Interviewer: Which surface of the target, a HicB family protein, does this antibody Fv cover?

Target: MNAMTYKGYSARVDYDDDDEIFFGRIAGIRDGVSFHSETVAGLKAAFHEAVDDYIETCAKIGKSPQKPYSGNLMLRVDPSVHSKVAMAAEVAGKSLNQWGEEVLREAAEKQIA

Starting design: VH: QVQLVQSGAEVKKPGSSVKVSCKASGGTFSKGYVSWVRQAPGQGLEYLGWIIPEYGRAKYNEKFKGRVTITADKSTSTAYMELSSLRSEDTAVYYCARNGPGDYLSPGGAYWGQGTMVTVSS VL: DVVMTQSPLSLPVTLGQPASISCRSSQSVVKHFGINYLYWFQQRPGQSPRRLIYKASNRDSGVPDRFSGSGSGTDFTLKISRVEAEDVGVYYCMQSSHYPYTFGQGTKLEIK

Folding the sequences together gives this model.
């Protein structure tokens, strides 16, 4: 919900109590870009440096920097499935997007966890 | 391109100490990890610990009960592993290793030194 | 300590045939960001270890595409789709989710 952003990239952050270090990674791209810091102020700086270094490295090797996923997902489904999904969302008191995201999140997280 | 060059082979007596160096070139030394791993003759790999040179913070495998000290000199891009109170069981090839480019979440072992044979015999 | 158990420990394979190596951890190796802190290394005779796979399934640059890693949590597999003569050596899995970091026992791959 509330994440660091810079030049169109977002960060995920986690604290490691064993190492007493904050870890971060750039969200929503396949390239693995990460950073760390012992302080909050340092973590913001490390994130900005990681984004800048990523963009610069891509330019040097002739690669376009990957962009985060937009969050827009278009699916073509059988009309009967569409009807059932719409009904399920309405019964749950949720928008189609809210209901669909929750289902997709659970399914995806089970597969990659 | 990251390269790791280690100091030469050592022959030591029980009870003494050894200090192995690992000089890095290429990549970012200070923000990454340098790990130490050993391999006794004919045996598998055993993790000793790591250091993040930027913070000067090292983490150790508790098995060694404080016999291992890992340090780094940022000005020379060199990490060191010192093992004290040597025993015959410490005879092994000692490797340094580093994280991959842009991967700061764990040591990872993307690049390895050539290894340093340490022989402990009486 | 997290125990990493490899199977088999000895793997004779006919040239050109597939090979599969299992690695099981005594605890989940999932850590920050839902990432499996699981790695595969190859050690050819007389050489330093070389990383093949990082974070369970990502192939390092320069590693042939016949190598692939899969699995999550506690069960992991390294596959070689077509074994070549240069693949002879010992293969290790390693976890870096729990201190101390630990390796599997190694799997010695040989050509029949």
């Amino acid at each position: 919900m509330n994440a660091m952003t810079y030049k169109g990239y977002s960060a995920r952050v986690d604290y490691d109590d064993d190492d007493e270090i904050f870890f971060g990674r750039i969200a929503g791209i396949r390239d693995g870009v990460s950073f760390h810091s012992e302080t909050v102020a340092g973590l913001k700086a490390a994130f900005h440096e990681a984004v800048d270094d990523y963009i610069e490295t891509c330019a040097k090797i002739g690669k376009s920097p990957q962009k985060p996923y937009s969050g827009n997902l278009m699916l073509r489904v059988d009309p009967s499935v569409h009807s059932k999904v719409a009904m399920a969302a309405e019964v749950a008191g949720k928008s189609l997007n809210q209901w669909g995201e929750e289902v997709l999140r659970e399914a995806a997280e089970k597969q990659i966890a | 391109q990251v390269q790791l060059v280690q100091s030469g082979a050592e022959v030591k007596k029980p009870g003494s100490s050894v200090k192995v160096s690992c000089k890095a070139s290429g990549g970012t030394f200070s923000k990454g990890y340098v790990s130490w791993v050993r391999q006794a003759p004919g045996q598998g790999l055993e993790y000793l610990g790591w250091i993040i040179p930027e913070y000067g913070r090292a983490k150790y495998n508790e098995k060694f009960k404080g016999r291992v000290t890992i340090t780094a000199d940022k000005s020379t891009s060199t990490a060191y592993m010192e093992l004290s109170s040597l025993r015959s069981e410490d005879t092994a090839v000692y490797y340094c290793a580093r994280n991959g480019p842009g991967d700061y979440l764990s040591p990872g072992g993307a690049y390895w030194g050539q290894g340093t044979m340490v022989t402990v015999s009486s | 300590d997290v125990v990493m158990t490899q199977s088999p420990l000895s793997l004779p394979v006919t040239l050109g045939q597939p090979a599969s190596i299992s690695c099981r951890s005594s605890q989940s190796v999932v850590k920050h960001f839902g990432i499996n802190y699981l790695y595969w290394f190859q050690q050819r005779p007389g050489q330093s270890p070389r990383r093949l796979i990082y974070k369970a399934s990502n192939r390092d640059s320069g590693v042939p595409d016949r190598f692939s890693g899969s699995g999550s949590g506690t069960d992991f597999t390294l596959k070689i789709s077509r074994v070549e003569a240069e693949d002879v050596g010992v293969y290790y899995c390693m976890q870096s989710s729990h201190y101390p970091y630990t390796f599997g026992q190694g799997t010695k791959l040989e050509i029949k």

Designer: It covers strands bearing Phe23, Ser34 and His36, an acidic loop and part of a helix. Antibody residues are marked heavy or light, and numbering is sequential along each chain. All structures and outcomes here are computed, so they are plausible but unconfirmed by measurement.

Interviewer: What about tyrosine in place of heavy Ile52, proline in place of heavy Gly102 and arginine in place of heavy Tyr104?

Designer: The isoleucine touches target His36, the glycine and tyrosine backbones hydrogen-bond to Ser34, and the tyrosine lies along Ser34 to His36. Predicted binding is greatly impaired, with no reliable pose. Proline lacks a backbone NH and might disrupt strand pairing, though any of the swaps could contribute.

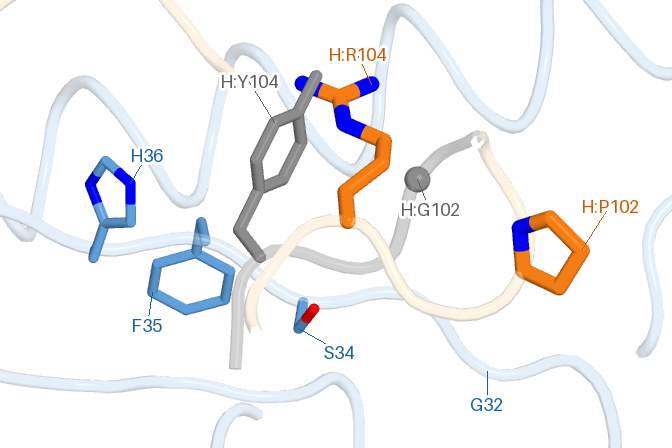
Heavy Arg104 and Pro102 overlaid on the earlier pose near target Ser34 to His36, with old side chains gray, new ones orange and target residues blue. Dashes in these pictures mark polar contacts in a single prediction; the discussion ignores those that don't recur across predictions.

Interviewer: And asparagine in place of heavy Lys59, with aspartate in place of light Ile35?

Designer: The lysine bonds to target Asp19 and the Asp18 backbone, while the isoleucine rests on Arg25. This variant is predicted to impair binding. New contacts, including a salt bridge to Arg25, apparently cannot offset losing the Asp19 salt bridge and a Ser34 hydrogen bond.

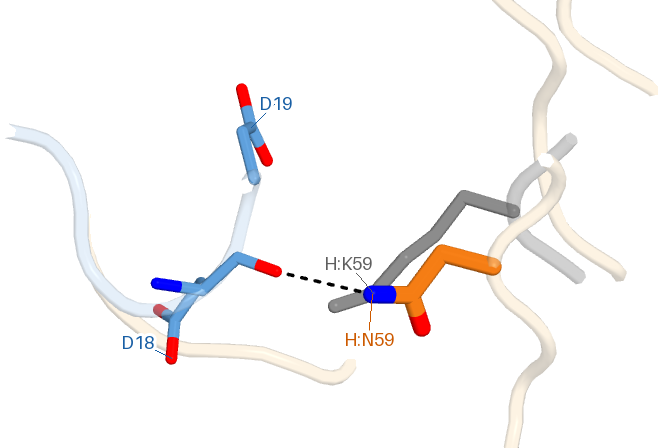
Asparagine in place of heavy Lys59, beside target Asp18 and Asp19.

Interviewer: What about arginine in place of heavy Lys31 and alanine in place of heavy Gly32?

Designer: The lysine bonds to target Glu49 and His36, and the glycine has no steady contact. The pair is predicted to improve binding, giving the best design so far. Arginine keeps the same contacts, so these don't explain the gain. Alanine may steady the loop.

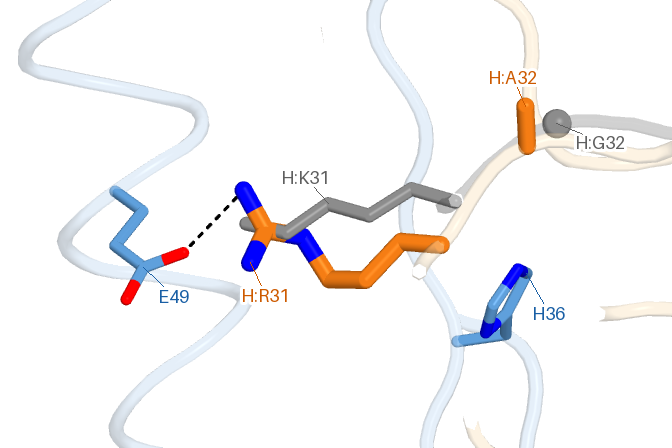
Heavy Arg31 and Ala32, with target His36 and Glu49.

Interviewer: Take phenylalanine in place of heavy Tyr33, leucine in place of heavy Gly102 and arginine in place of light His32.

Designer: The tyrosine touches target His36, the glycine bonds to Ser34, and the histidine meets Asp14, Asp16 and Phe23. Predicted binding improves, and all three swaps carry forward. Leucine keeps the Ser34 bonds while reaching Val33, Asp53, Tyr54 and Thr57. Phenylalanine adds contact with Phe23, and arginine forms a salt bridge with Asp16. Broader packing and charge pairing may both help.

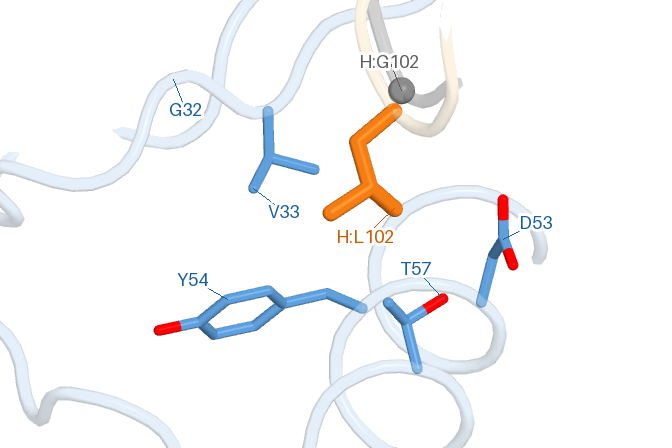
Leucine in place of heavy Gly102, near target Val33, Asp53, Tyr54 and Thr57.

Interviewer: How about threonine in place of heavy Leu102 and glutamine in place of light Arg32?

Designer: The leucine spans the target's strand and helix, and the arginine meets Asp16 and Phe23. These swaps are predicted to impair binding severely. Threonine only grazes the target and loses the Ser34 bonds, while glutamine hydrogen-bonds to Asp16 without a salt bridge. Either loss could matter.

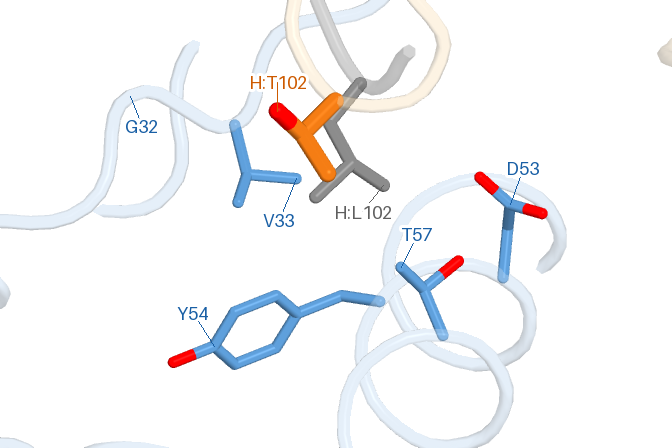
Threonine in place of heavy Leu102, with target Val33, Asp53, Tyr54 and Thr57.

Interviewer: And histidine in place of heavy Ile52, isoleucine in place of heavy Tyr104 and methionine in place of light Arg32?

Designer: The originals cover target Ser34 to His36, Asp16 and Phe23. Modelled binding is sharply impaired. No dependable pose emerges, so disturbed strand packing and the lost charge are only possible causes.

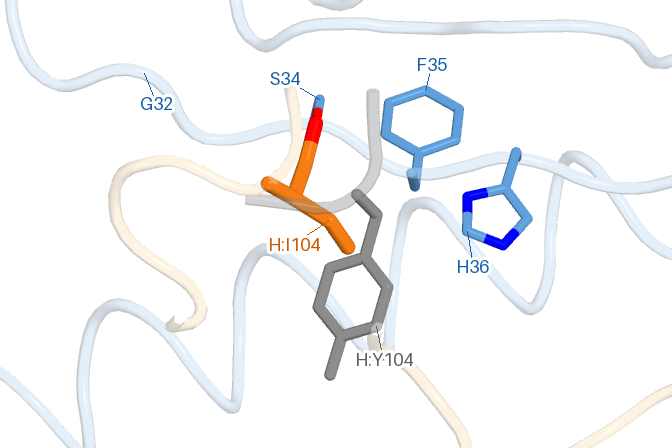
Isoleucine in place of heavy Tyr104, with target Ser34, Phe35 and His36.

Interviewer: What about lysine in place of heavy Arg57 and leucine in place of light Ser96?

Designer: The arginine pairs with target Glu38 and bonds to the Asp19 and Glu20 backbones. The serine has no lasting contact. Predicted binding is about the same, so neither swap is kept. Lysine preserves the Glu38 salt bridge, suggesting that either positive side chain serves.

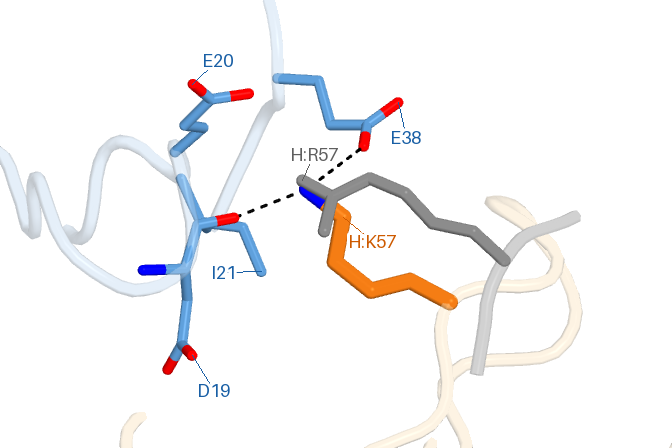
Lysine in place of heavy Arg57, near target Asp19, Glu20, Ile21 and Glu38.

Interviewer: Suppose lysine in place of heavy Arg57 comes with glycine in place of heavy Ser106 and leucine in place of heavy Gly109?

Designer: Of the old residues, only the arginine steadily engages the target, at Asp19, Glu20 and Glu38. This combination is predicted to improve binding and becomes the best design so far. Lysine keeps those partners and adds Ile21, while heavy Arg31 settles against target His36. Since the previous lysine variant is neutral, the other swaps may help by shaping their loop, though neither makes steady contact.

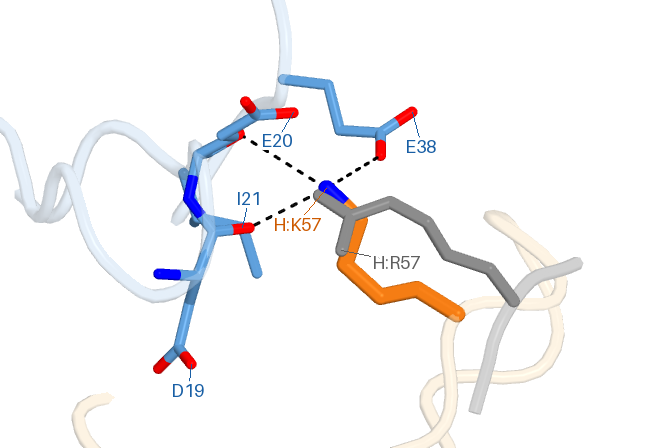
Lysine in place of heavy Arg57, with target Asp19 to Ile21 and Glu38.

Interviewer: And asparagine in place of heavy Thr28, isoleucine in place of heavy Val34 and glutamate in place of heavy Pro101?

Designer: None of the originals holds the target. Computed binding hardly changes, and the swaps are dropped. The replacements make no steady contact either, which probably explains it.

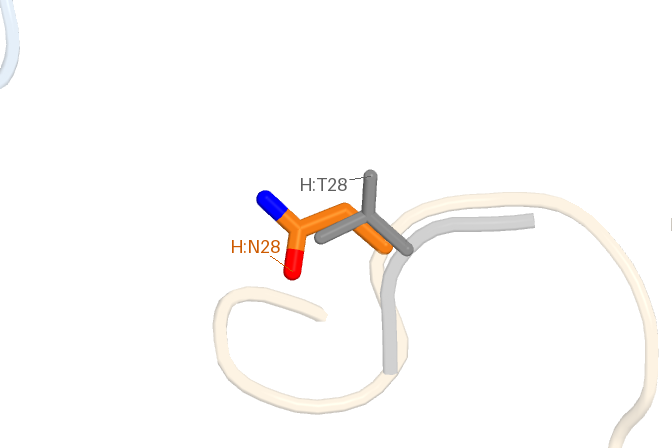
Asparagine in place of heavy Thr28, with no target residue close enough to draw.

Interviewer: How about tyrosine in place of heavy Trp50 and lysine in place of heavy Tyr55?

Designer: The tryptophan leans on target Asp19. The old tyrosine covers Ile21 and His36 to Glu38, hydrogen-bonding to His36 and Ser37. The prediction is for badly impaired binding, without a trustworthy pose. Losing that tyrosine's broad contact is a plausible cause, but the two swaps cannot be separated here.

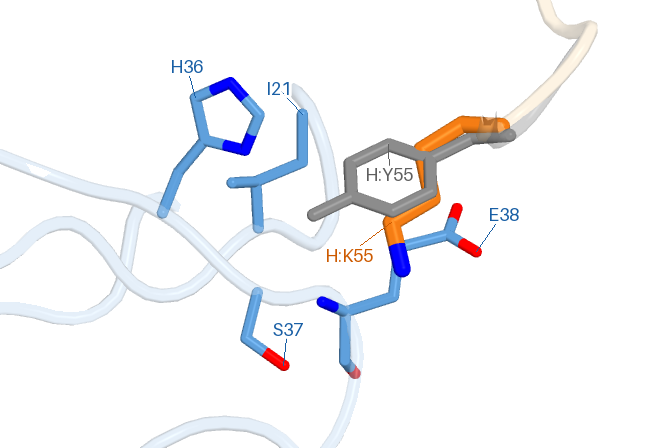
Lysine in place of heavy Tyr55, overlaid on the earlier pose near target Ile21 and His36 to Glu38.

Interviewer: What of isoleucine in place of heavy Glu54, glutamate in place of heavy Pro101 and phenylalanine in place of light Tyr37?

Designer: These positions lack steady target contacts. Binding is predicted to stay roughly level, so the best design so far stands. The new residues find no lasting partner, and an added bond from heavy Tyr55 to the target's Glu38 backbone seems to matter little.

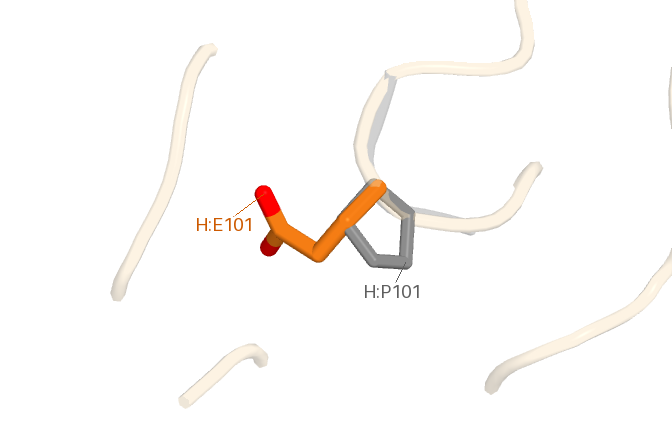
Glutamate in place of heavy Pro101, with no target residue near enough to show.

Interviewer: Take arginine in place of heavy Tyr55, threonine in place of heavy Tyr104 and serine in place of heavy Leu105.

Designer: Between them, the tyrosines cover target Ile21 and Ser34 to Glu38, while the leucine sits against Phe23 and Ser34. This variant is predicted to impair binding greatly. Its pose is too uncertain to read, but replacing three large packing groups with charged or small polar ones probably spoils the fit to the strands.

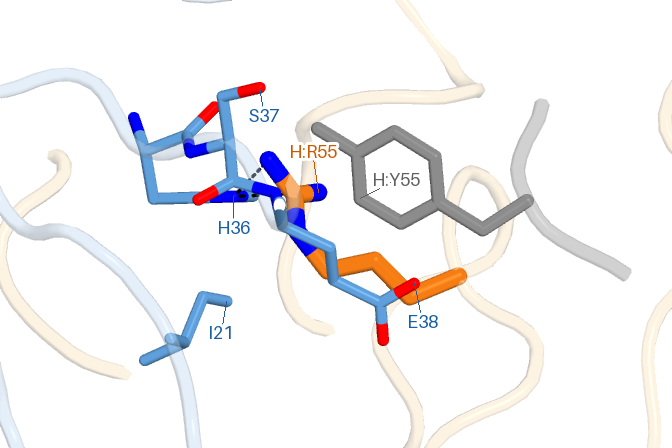
Arginine in place of heavy Tyr55, with target Ile21, His36, Ser37 and Glu38.

Interviewer: And alanine in place of heavy Gly100, alanine in place of light Ser97 and lysine in place of light His98?

Designer: None of the three consistently touches the target. Modelled binding is essentially unchanged, and the swaps are left behind. The new side chains form no stable contacts, so they probably have little to add.

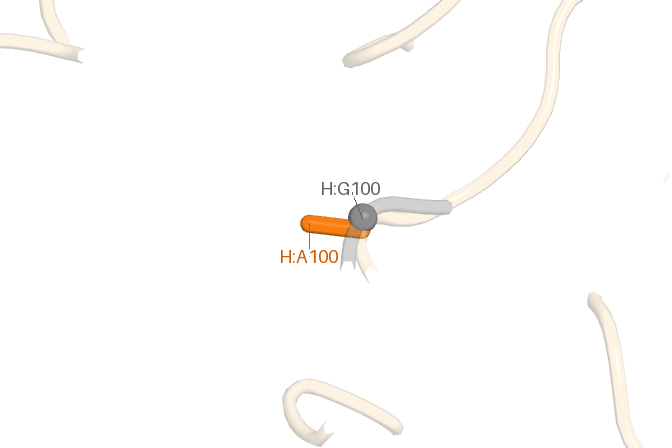
Alanine in place of heavy Gly100, with no target residue within drawing range.

Interviewer: What about serine in place of heavy Tyr55, arginine in place of heavy Leu102 and lysine in place of light Ile35?

Designer: The tyrosine lies over target Ile21 and His36 to Glu38, the leucine meets Ser34 and the helix, and the isoleucine just brushes Arg25. Predicted binding is impaired. Arginine keeps the Ser34 bonds and pairs with Asp53, but serine offers only a hydrogen bond to Glu38, and the new lysine finds no steady partner. Heavy Lys57 also loses its salt bridge to target Glu38. The losses around the missing ring may outweigh the new charge pair.

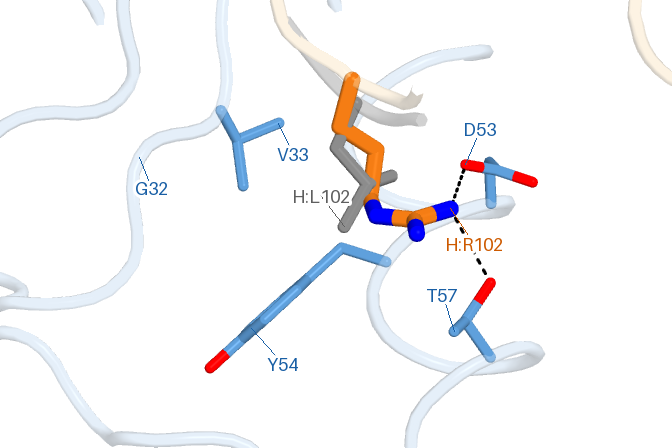
Arginine in place of heavy Leu102, near target Val33, Asp53, Tyr54 and Thr57.

Interviewer: And tyrosine in place of heavy Trp50, glutamine in place of heavy Tyr104 and aspartate in place of light Arg32?

Designer: The tryptophan touches target Asp19, the old tyrosine follows Ser34 to His36, and the arginine engages Asp16 and Phe23. Together the swaps are expected to impair binding. Glutamine retains the strand contacts and the new tyrosine hydrogen-bonds to Asp19, but aspartate sits close to Asp14 and Asp16, which likely repel it. Heavy Lys59 also loses its salt bridge to target Asp19, and heavy Leu102 one of its bonds to target Ser34.

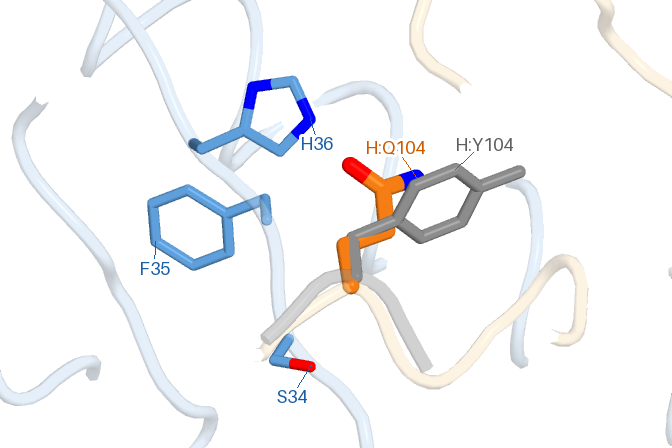
Glutamine in place of heavy Tyr104, with target Ser34, Phe35 and His36.

Interviewer: Which design comes out best overall?

Designer: The one carrying heavy Arg31, Ala32, Phe33, Lys57, Leu102, Gly106 and Leu109, together with light Arg32. Its predicted binding is greatly improved over the start, and its modelled interface is confident.

Final design: VH: QVQLVQSGAEVKKPGSSVKVSCKASGGTFSRAFVSWVRQAPGQGLEYLGWIIPEYGKAKYNEKFKGRVTITADKSTSTAYMELSSLRSEDTAVYYCARNGPLDYLGPGLAYWGQGTMVTVSS VL: DVVMTQSPLSLPVTLGQPASISCRSSQSVVKRFGINYLYWFQQRPGQSPRRLIYKASNRDSGVPDRFSGSGSGTDFTLKISRVEAEDVGVYYCMQSSHYPYTFGQGTKLEIK

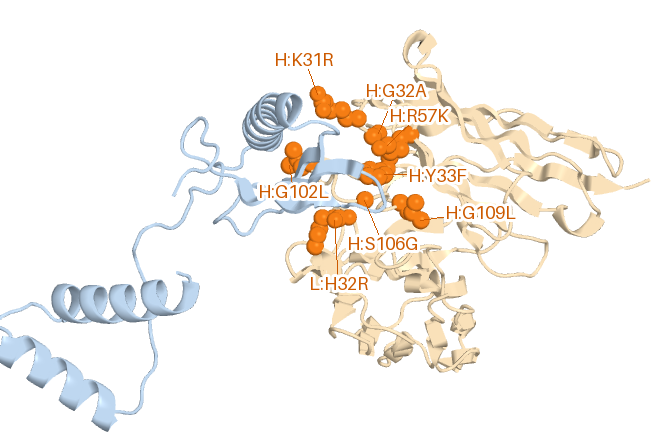
The whole final complex, with the target pale blue, the binder pale orange and side chains that differ from the start as orange spheres.

Interviewer: So what does this target want from a binder?

Designer: The predictions favor aromatic and aliphatic cover over its strands, ringed by positive charge. Heavy Phe33, Ile52, Tyr55, Tyr104 and Leu105, with light Phe33, cover the surface around target Phe23 and His36. Heavy Leu102 pairs its backbone with target Ser34 while its side chain reaches the helix. Around them, heavy Arg31, Lys57 and Lys59 meet target Glu49, Glu38 and Asp19 respectively, and light Lys31 and Arg32 meet target Asp16.

They disfavor variants that give up the rings of heavy Tyr55 or Tyr104, put proline or threonine at heavy position 102, or remove the positive charge of heavy Lys59 or light Arg32. Each of those swaps comes with others, so its own share remains an inference.